# Fitting a nanobody to the helices of a TetR regulator

A tryptophan sits on one helix of this target, its broad aromatic ring flanked in the sequence by aspartates and a glutamine. The protein is a TetR-family transcriptional regulator from Slackia heliotrinireducens, and the binder is a nanobody.

The target sequence: MARKRNEETVAAIRKAAFEIMLESGYVACTYTELAKLTGIPRTTVQHYLPEKNMIANEFMSCIAELCLQHGRMLAGEDQRPVVVYFLTGQTSHGLYYSTPGLRQFLLDVSASRDLQYAVTPDFYDWYLQMQDIEAPDVCDSVQDAMTFDNGGVYEVHYKCIKDGRVPNIAFLNRRALETLAGIMGVSSEEFDDVVKRYSIDNDTLLKAGAELAAKLRP

The starting nanobody: QVQLQESGGGLVQAGGSLRLSCAASGNVFGIKIMGWYRQAPGKERELVASISSIGITNYADSVKGRFTISRDNAKNTVYLQMNSLKPEDTAVYYCAAALTPSRGGKPLLESEYDYWGQGTQVTVSS

In silico complex, binder last:
């Protein structure tokens, strides 16, 4: 009884939150709006979701999983980690730019260190884990460089969305991988070849993104 | 708080199979890693398998190829399919969950798991 009601409550909150974030971004996902959409008292919603960034984490994790599946499909026979990650990142940005709601969500994340800190380690650790790279063996200077790359990516998204434009997604993802490709032992020449071979134009990425966004609807 | 409830344990003959389930309830949003630990009598508790919210898995060497971890995020449930069971797999199996993201390239340390189930007994007879 209590477990069944708990599961129904969690499912209702998740569904409402994902609908709001898909349509209007993260800032719009308030406890008041969640209570309104679910019919669950606001204090009960807060009890199950004491920190709203937890649901943003879950949303971004669902997006990351979907984009990784798509990136692996695009990589075909070439499952080198640098290829899969480059395609996955391009897919992810295509998805976030594909609809006004997802653009607003990305803007909200790009404007918030709290959200960035809540989600960035997941992607970073996921990528390093794919490479079988142990984080304790990565020196502070390399970790700072990776932080710089991530910070730069979010700043570009912030500026581009504010300016009403889509960045060159392939180029941005090349820049985002600058440090990680080196850690993987991928030479500059090999990395340039990967970028040349696997860069996808914005229009193709946006079209794929819109199709993937439909799969996020509850 | 998160509550974890294991099920699916029991007695099975060597070579057999069992499927463990662990359902999470409570404040389940933001759980990043779920996993299974086990503790045999007189031994230290050890990681069996873990899985991230995006499906990245880790396995103990002793279970690779025989055990498969999977996760249903919609049901907040993690599963452990245990095939080709051996008497050495006899243990109490504990579900665990963490809000902590993974440490790049490594499974989480046992101390980094925030929530633990009560455990379910698996007994493999020879």
């Amino acid at each position: 009884m209590a477990r069944k009601r708990n599961e129904e409550t969690v499912a209702a909150i998740r569904k409402a939150a994902f609908e709001i974030m898909l349509e209007s971004g993260y800032v719009a996902c308030t406890y008041t709006e969640l209570a309104k959409l679910t019919g669950i008292p606001r204090t009960t919603v807060q009890h199950y979701l004491p920190e709203k960034n937890m649901i943003a984490n879950e949303f971004m994790s669902c997006i990351a999983e979907l984009c990784l599946q798509h990136g692996r499909m695009l990589a075909g026979e070439d499952q080198r980690p640098v290829v899969v990650y480059f395609l996955t990142g391009q897919t992810s940005h295509g998805l976030y730019y594909s609809t006004p709601g997802l653009r607003q969500f990305l803007l909200d994340v790009s404007a918030s260190r709290d959200l960035q800190y809540a989600v960035t380690p997941d992607f970073y650790d996921w990528y390093l884990q794919m490479q079988d790279i142990e984080a304790p063996d990565v020196c502070d200077s390399v970790q700072d460089a990776m932080t710089f790359d991530n910070g730069g990516v979010y700043e570009v998204h912030y500026k581009c969305i504010k300016d009403g434009r889509v960045p060159n997604i392939a180029f941005l993802n090349r820049r985002a991988l600058e440090t990680l490709a080196g850690i993987m032992g991928v030479s500059s020449e090999e990395f340039d070849d990967v970028v040349k071979r696997y860069s996808i134009d914005n229009d193709t990425l946006l079209k794929a993104g819109a199709e993937l966004a439909a799969k996020l609807r509850p | 708080q998160v509550q974890l409830q294991e099920s699916g344990g029991g007695l099975v003959q060597a070579g057999g199979s069992l499927r463990l389930s662990c359902a999470a309830s409570g404040n389940v949003f933001g759980i990043k890693i779920m996993g299974w630990y086990r503790q045999a009598p007189g031994k230290e508790r050890e990681l069996v398998a873990s899985i991230s919210s995006i499906g990245i898995t880790n396995y103990a060497d002793s279970v690779k190829g025989r055990f498969t971890i999977s996760r249903d995020n919609a049901k907040n449930t993690v599963y452990l399919q245990m095939n080709s069971l051996k008497p050495e797999d006899t243990a109490v199996y504990y579900c665990a969950a963490a809000l902590t993201p993974s440490r790049g390239g490594k499974p989480l340390l046992e101390s980094e798991y925030d929530y633990w189930g009560q455990g379910t007994q698996v007994t493999v007879s020879s």

Every structure and binding effect here is computed, not measured. Residues are numbered sequentially along each chain, without an antibody numbering scheme. Each candidate makes one or more swaps in the running best, initially the starting nanobody, for which no reliable binding position can be modelled.

## The CDR1 and CDR2 loops

The first candidate changes the binder's phenylalanine 29 to leucine, in CDR1. Its predicted grip on the target loosens. Leucine keeps the position hydrophobic while giving up the aromatic ring, but neither version settles convincingly on the target, so contacts cannot explain the difference. Phe29 stays.

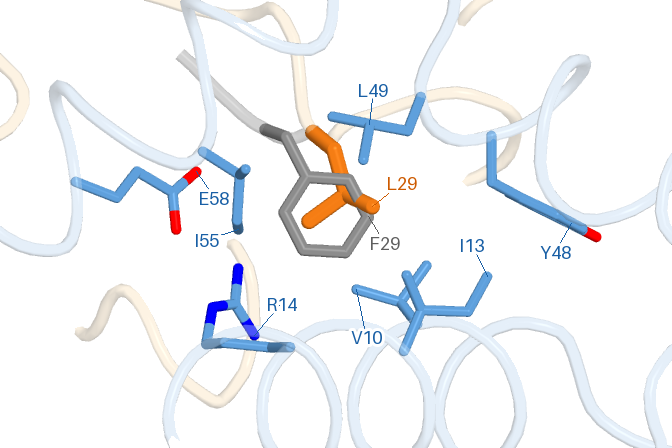
Phenylalanine 29 to leucine near the target's Val10, Leu49 and Ile55, with the old side chain gray, the new one orange and target residues blue. Each close-up shows one of several predicted models, with close polar atoms joined by dashes; only those that persist from model to model count as bonds in the text.

Next comes asparagine 58 to arginine, in CDR2. The computed verdict is a gain. The nanobody now takes up a well-defined position, with Arg58 lying against the target's Gln129. Arginine's longer reach may help anchor the loop on this polar part of the surface. This candidate becomes the running best.

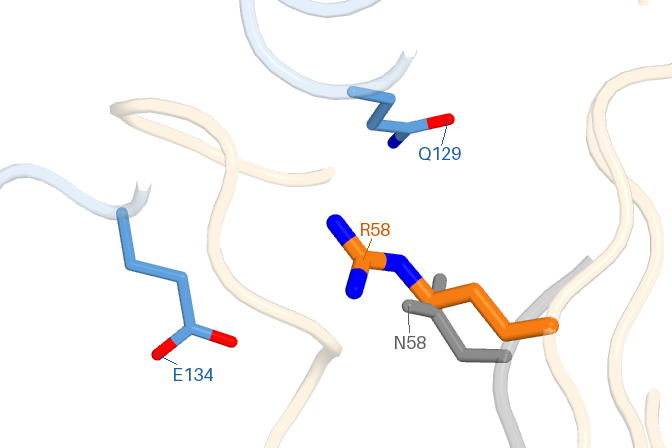
Asparagine 58 to arginine, with the target's Gln129 and Glu134.

Two CDR2 swaps follow together: serine 53 to methionine and isoleucine 54 to asparagine. In their presence, predicted binding appears greatly diminished. Ser53 only grazes the target's Ser61, Glu65 and Asp122, while Ile54 rests on its Ser61, Ala64 and Trp126. With the swaps, no dependable arrangement remains. A polar amide seems a poor replacement against alanine and tryptophan, though the methionine could share the blame. Neither is kept.

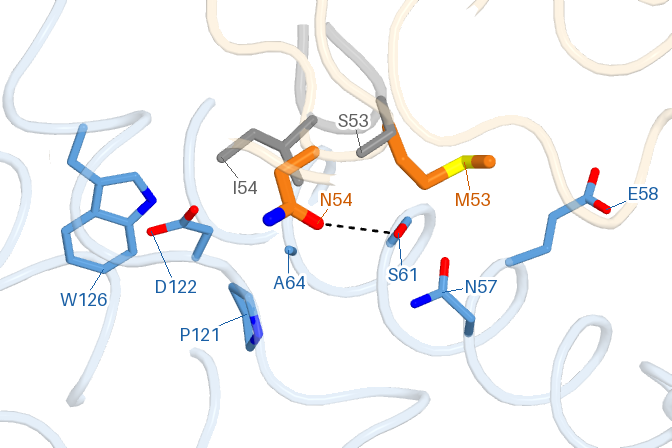
Serine 53 to methionine and isoleucine 54 to asparagine, near the target's Ser61, Ala64, Asp122 and Trp126.

## CDR3 and the acidic rim

In CDR3, a candidate changes glycine 104 to asparagine. This binder is predicted to be comparable to the running best. The glycine backbone donates or accepts a hydrogen bond with the target's Asp125; the asparagine instead leans on Val138 and hydrogen-bonds to Gln143. The binder's Lys106 also gains a salt bridge to the target's Asp137. The loop apparently trades one set of contacts for another of similar worth, and Gly104 stays.

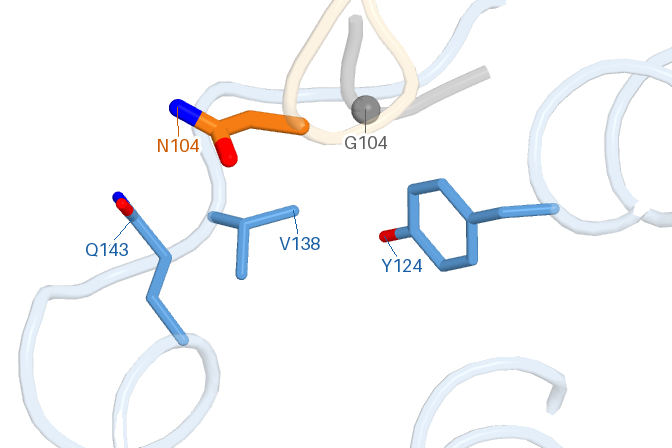
Glycine 104 to asparagine beside the target's Tyr124, Val138 and Gln143, with the old binder laid onto the new pose.

Two positions along, the swap is lysine 106 to leucine. Modelled binding remains comparable. Lysine skims the target's Glu134 and Ala135, and leucine skims Asp125, so the positive charge seems to contribute little. Elsewhere, the binder's Lys32 gains a hydrogen bond to the backbone of the target's Ala118, and its Ile54 meets the target's Glu65, with no net benefit. The running best is unchanged.

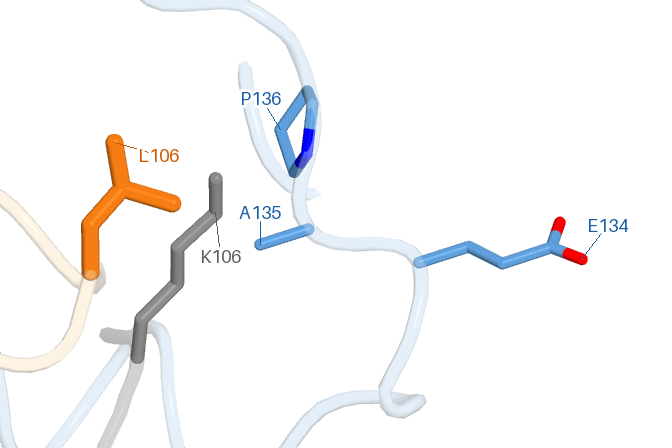
Lysine 106 to leucine, beside the target's Glu134, Ala135 and Pro136.

## The surface around the target's Ser61 and Asp122

The next candidate combines asparagine 27 to aspartate in CDR1 with serine 53 to aspartate and arginine 58 to alanine in CDR2. Its predicted grip loosens sharply, and it no longer has a credible placement. Asn27 had only brushed the target's Tyr48 and Pro50. Position 53, however, lies near the target's Glu65 and Asp122, which could repel an aspartate, and alanine removes the side chain that met Gln129. The effects cannot be separated, and all three swaps are dropped.

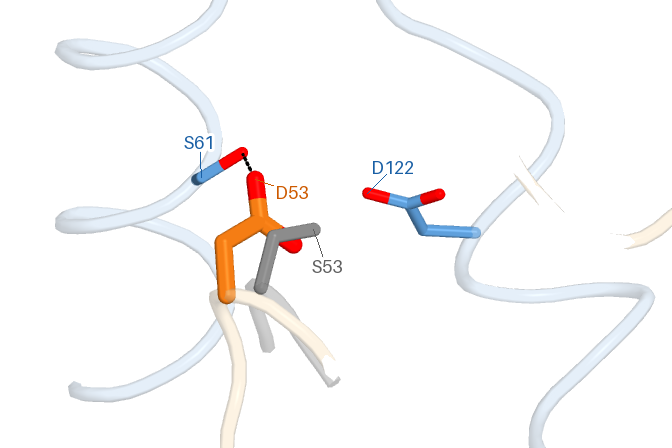
Serine 53 to aspartate, with the target's Ser61 and Asp122.

Another trio spans all three loops: phenylalanine 29 to tyrosine, serine 53 to threonine and arginine 103 to valine. The computed verdict is a large loss. In the running best, Phe29 nestles among the target's Val10, Ile13, Arg14, Tyr48, Leu49 and Ile55, while Ser53 makes glancing contacts and Arg103 just reaches the target's Asp125. The variant cannot be placed with confidence. Tyrosine's hydroxyl may be unwelcome in that largely greasy pocket, but it is not tested alone. None of the three is retained.

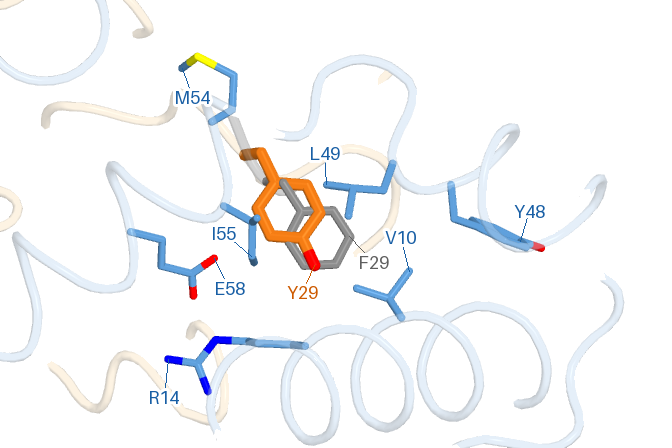
Phenylalanine 29 to tyrosine, among the target's Val10, Arg14, Tyr48, Leu49 and Ile55.

Serine 53 to leucine arrives with two CDR3 swaps, proline 101 to serine and lysine 106 to arginine. With these present, predicted binding appears enhanced. Leu53 sits against the target's Ser61, which serine only grazed. Ser101 hydrogen-bonds to the target's Asp122, where proline, lacking a donor, had just brushed Asp122 and Asp125. Arg106 makes no lasting contact, and the binder's Phe29 adds one with the target's Met54. The new packing and hydrogen bond are both plausible contributors, and all three swaps enter the running best.

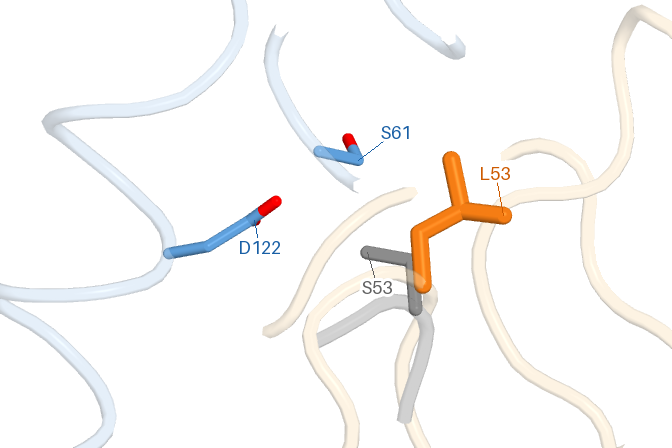
Serine 53 to leucine, with the target's Ser61 and Asp122.

Further along CDR2, a candidate pairs isoleucine 56 to tryptophan with arginine 58 to asparagine. This binder is predicted to be far weaker than the running best. Ile56 had rested on the target's Trp126, and Arg58 both lay against and hydrogen-bonded to Gln129; now no clear binding mode emerges. Restoring asparagine undoes an earlier predicted gain, and a second bulky ring may crowd Trp126. Both swaps are discarded.

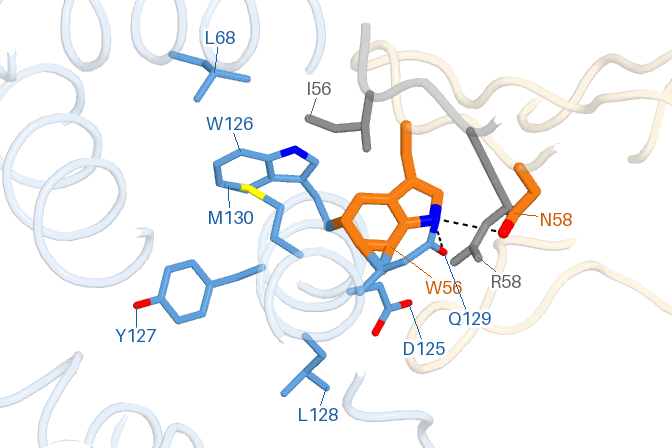
Isoleucine 56 to tryptophan and arginine 58 to asparagine, near the target's Leu68, Asp125, Trp126 and Gln129.

Next are leucine 53 to methionine and isoleucine 54 to tyrosine. Modelled binding deteriorates badly. Leu53 had covered the target's Ser61, and Ile54 had fitted among Ser61, Ala64, Asp122 and Phe123, whereas the variant finds no convincing position. Tyrosine may be too large for that space, although methionine 53 has now appeared in both candidates that altered Ile54. The running best stands.

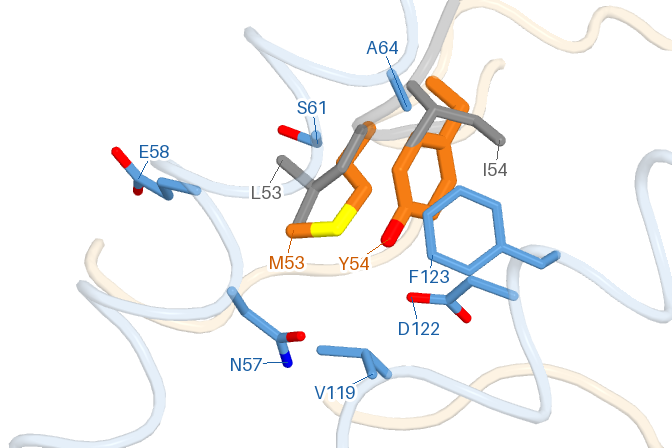
Leucine 53 to methionine and isoleucine 54 to tyrosine, near the target's Ser61, Ala64, Asp122 and Phe123.

A candidate then combines methionine 34 to threonine in CDR1 with serine 102 to valine in CDR3. The predicted grip tightens. Neither residue at 34 keeps contact with the target, and valine gives up serine's hydrogen bond to the target's Asp125 for a light touch. The binder's Ile54 gains contact with the target's Val119, while its Phe29 loses Met54. These contacts do not readily explain the gain; a shift in loop shape is possible. Both swaps are carried forward.

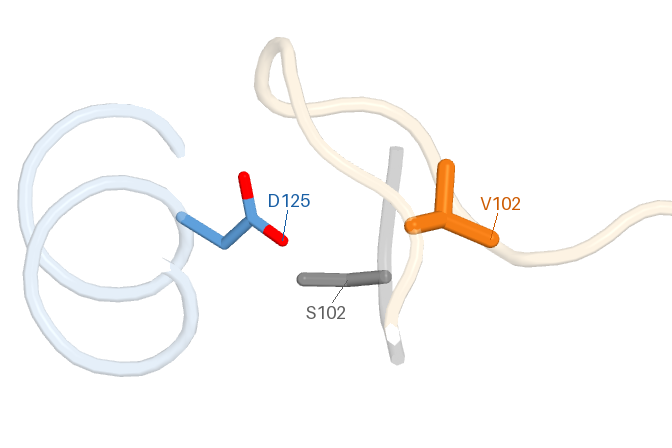
Serine 102 to valine, beside the target's Asp125.

Three CDR2 swaps come together: leucine 53 to phenylalanine, isoleucine 54 to leucine and arginine 58 to leucine. The computed verdict is a heavy loss. Position 53 moves from the target's Ser61 to Asp122. Leu54 keeps Ser61 and Phe123 and adds Trp126, but gives up Ala64, Val119 and Asp122, while Leu58 hardly reaches Gln129.

The binder's Asn27 and Ile56 pick up the target's Pro50 and Gln129, respectively, but its Gly26 loses a backbone hydrogen bond to the target's Asn6. All three new side chains are hydrophobic, which suggests that shape and reach matter here beyond greasiness. None is kept.

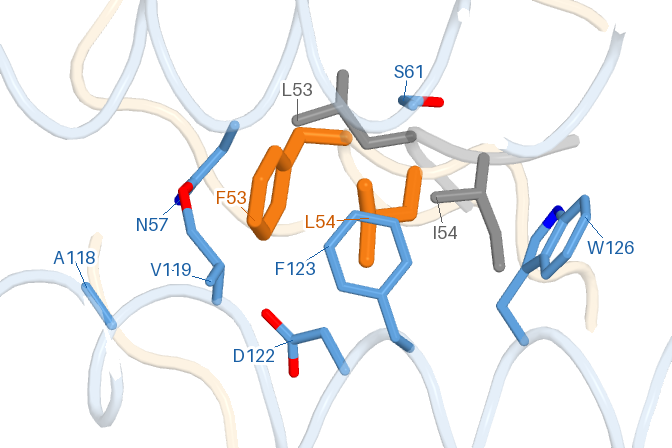
Leucine 53 to phenylalanine and isoleucine 54 to leucine, near the target's Ser61, Val119, Asp122, Phe123 and Trp126.

## The CDR1 pocket and the CDR3 edge

Back in CDR1, the swap is phenylalanine 29 to isoleucine. In its presence, predicted binding appears enhanced. Ile29 keeps the target's Val10, Leu49 and Ile55, and exchanges Ile13, Arg14 and Tyr48 for Met54 and Glu58. That glutamate also gains a hydrogen bond to the backbone of the binder's Gly30 and packing from Leu53. The binder's Lys32 forms a salt bridge to the target's Asp122, though Ile54 loses its contact with Val119.

The compact, beta-branched side chain may let the loop seat better. Smaller size alone is an unlikely explanation, since leucine fared worse than phenylalanine, albeit in the starting nanobody. Ile29 joins the running best.

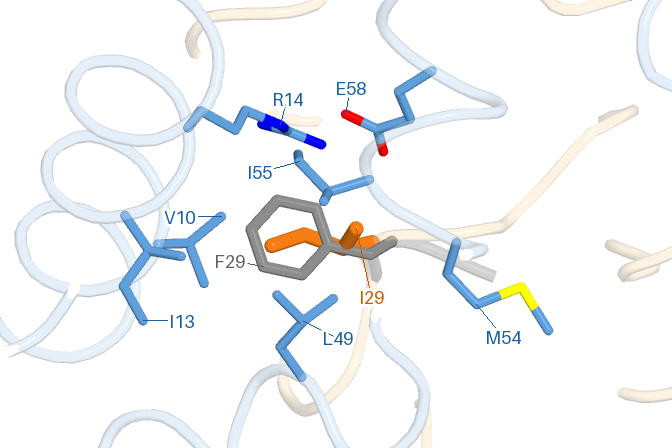
Phenylalanine 29 to isoleucine, among the target's Val10, Leu49, Met54, Ile55 and Glu58.

In CDR3, a candidate changes arginine 106 to proline. This binder is predicted to be weaker than the running best. Arginine only brushes the target's Asp125, and proline brushes Asp125 and Ala135, but the binder's Ser101 loses its hydrogen bond to the target's Asp122. Since uncharged leucine was tolerated here earlier, proline's rigid backbone is a likelier cause than the lost charge. Arg106 stays.

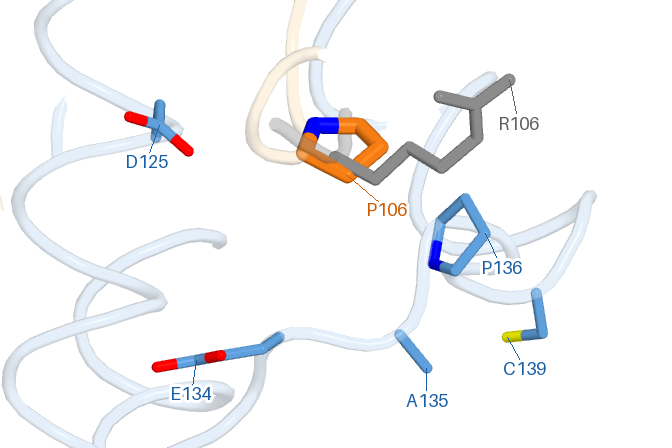
Arginine 106 to proline, near the target's Asp125, Glu134 and Ala135.

## The whole interface

The best design overall is the candidate that introduced Ile29, which also carries Thr34, Leu53, Arg58, Ser101, Val102 and Arg106. It is predicted to bind far better than the starting nanobody, with a confidently modelled interface.

Its sequence: QVQLQESGGGLVQAGGSLRLSCAASGNVIGIKITGWYRQAPGKERELVASISLIGITRYADSVKGRFTISRDNAKNTVYLQMNSLKPEDTAVYYCAAALTSVRGGRPLLESEYDYWGQGTQVTVSS

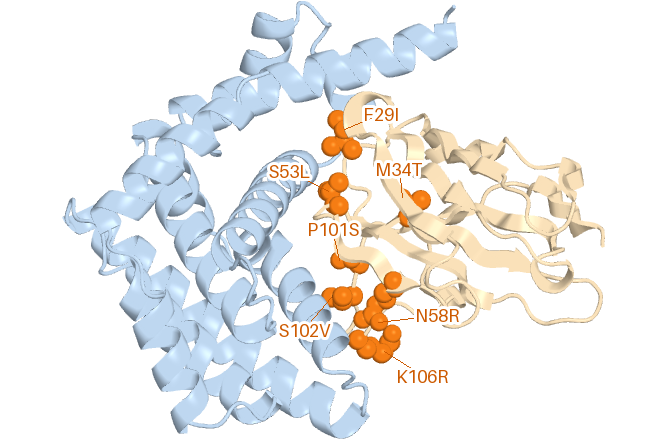
The whole final complex, with the target pale blue, the binder pale orange and side chains that differ from the start as orange spheres.

The predictions favor two hydrophobic anchors. One is isoleucine at binder position 29, in the pocket formed by the target's Val10, Leu49, Met54 and Ile55. The other is the binder's Leu53, Ile54 and Ile56, spread across the target's Ser61, Ala64, Phe123 and Trp126. Every candidate that replaced Ile54 or Ile56 fared far worse, though always with other swaps alongside.

Around these anchors, the models favor positive charges and hydrogen-bond donors facing the target's acidic residues. The binder's Arg58 bridges to Asp125 while lying against Gln129, its Lys32 and Ser101 engage Asp122, and its framework Arg71 pairs with Glu65. The framework's Asn73 and Asn76 add hydrogen bonds to the target's Arg14.

Binder positions 104 and 106 look more forgiving, apart from proline at 106. The predictions argue against shortening Arg58 and, less certainly, against aspartate at 53, a polar side chain at 54, tyrosine at 29 or large rings at 53, 54 and 56.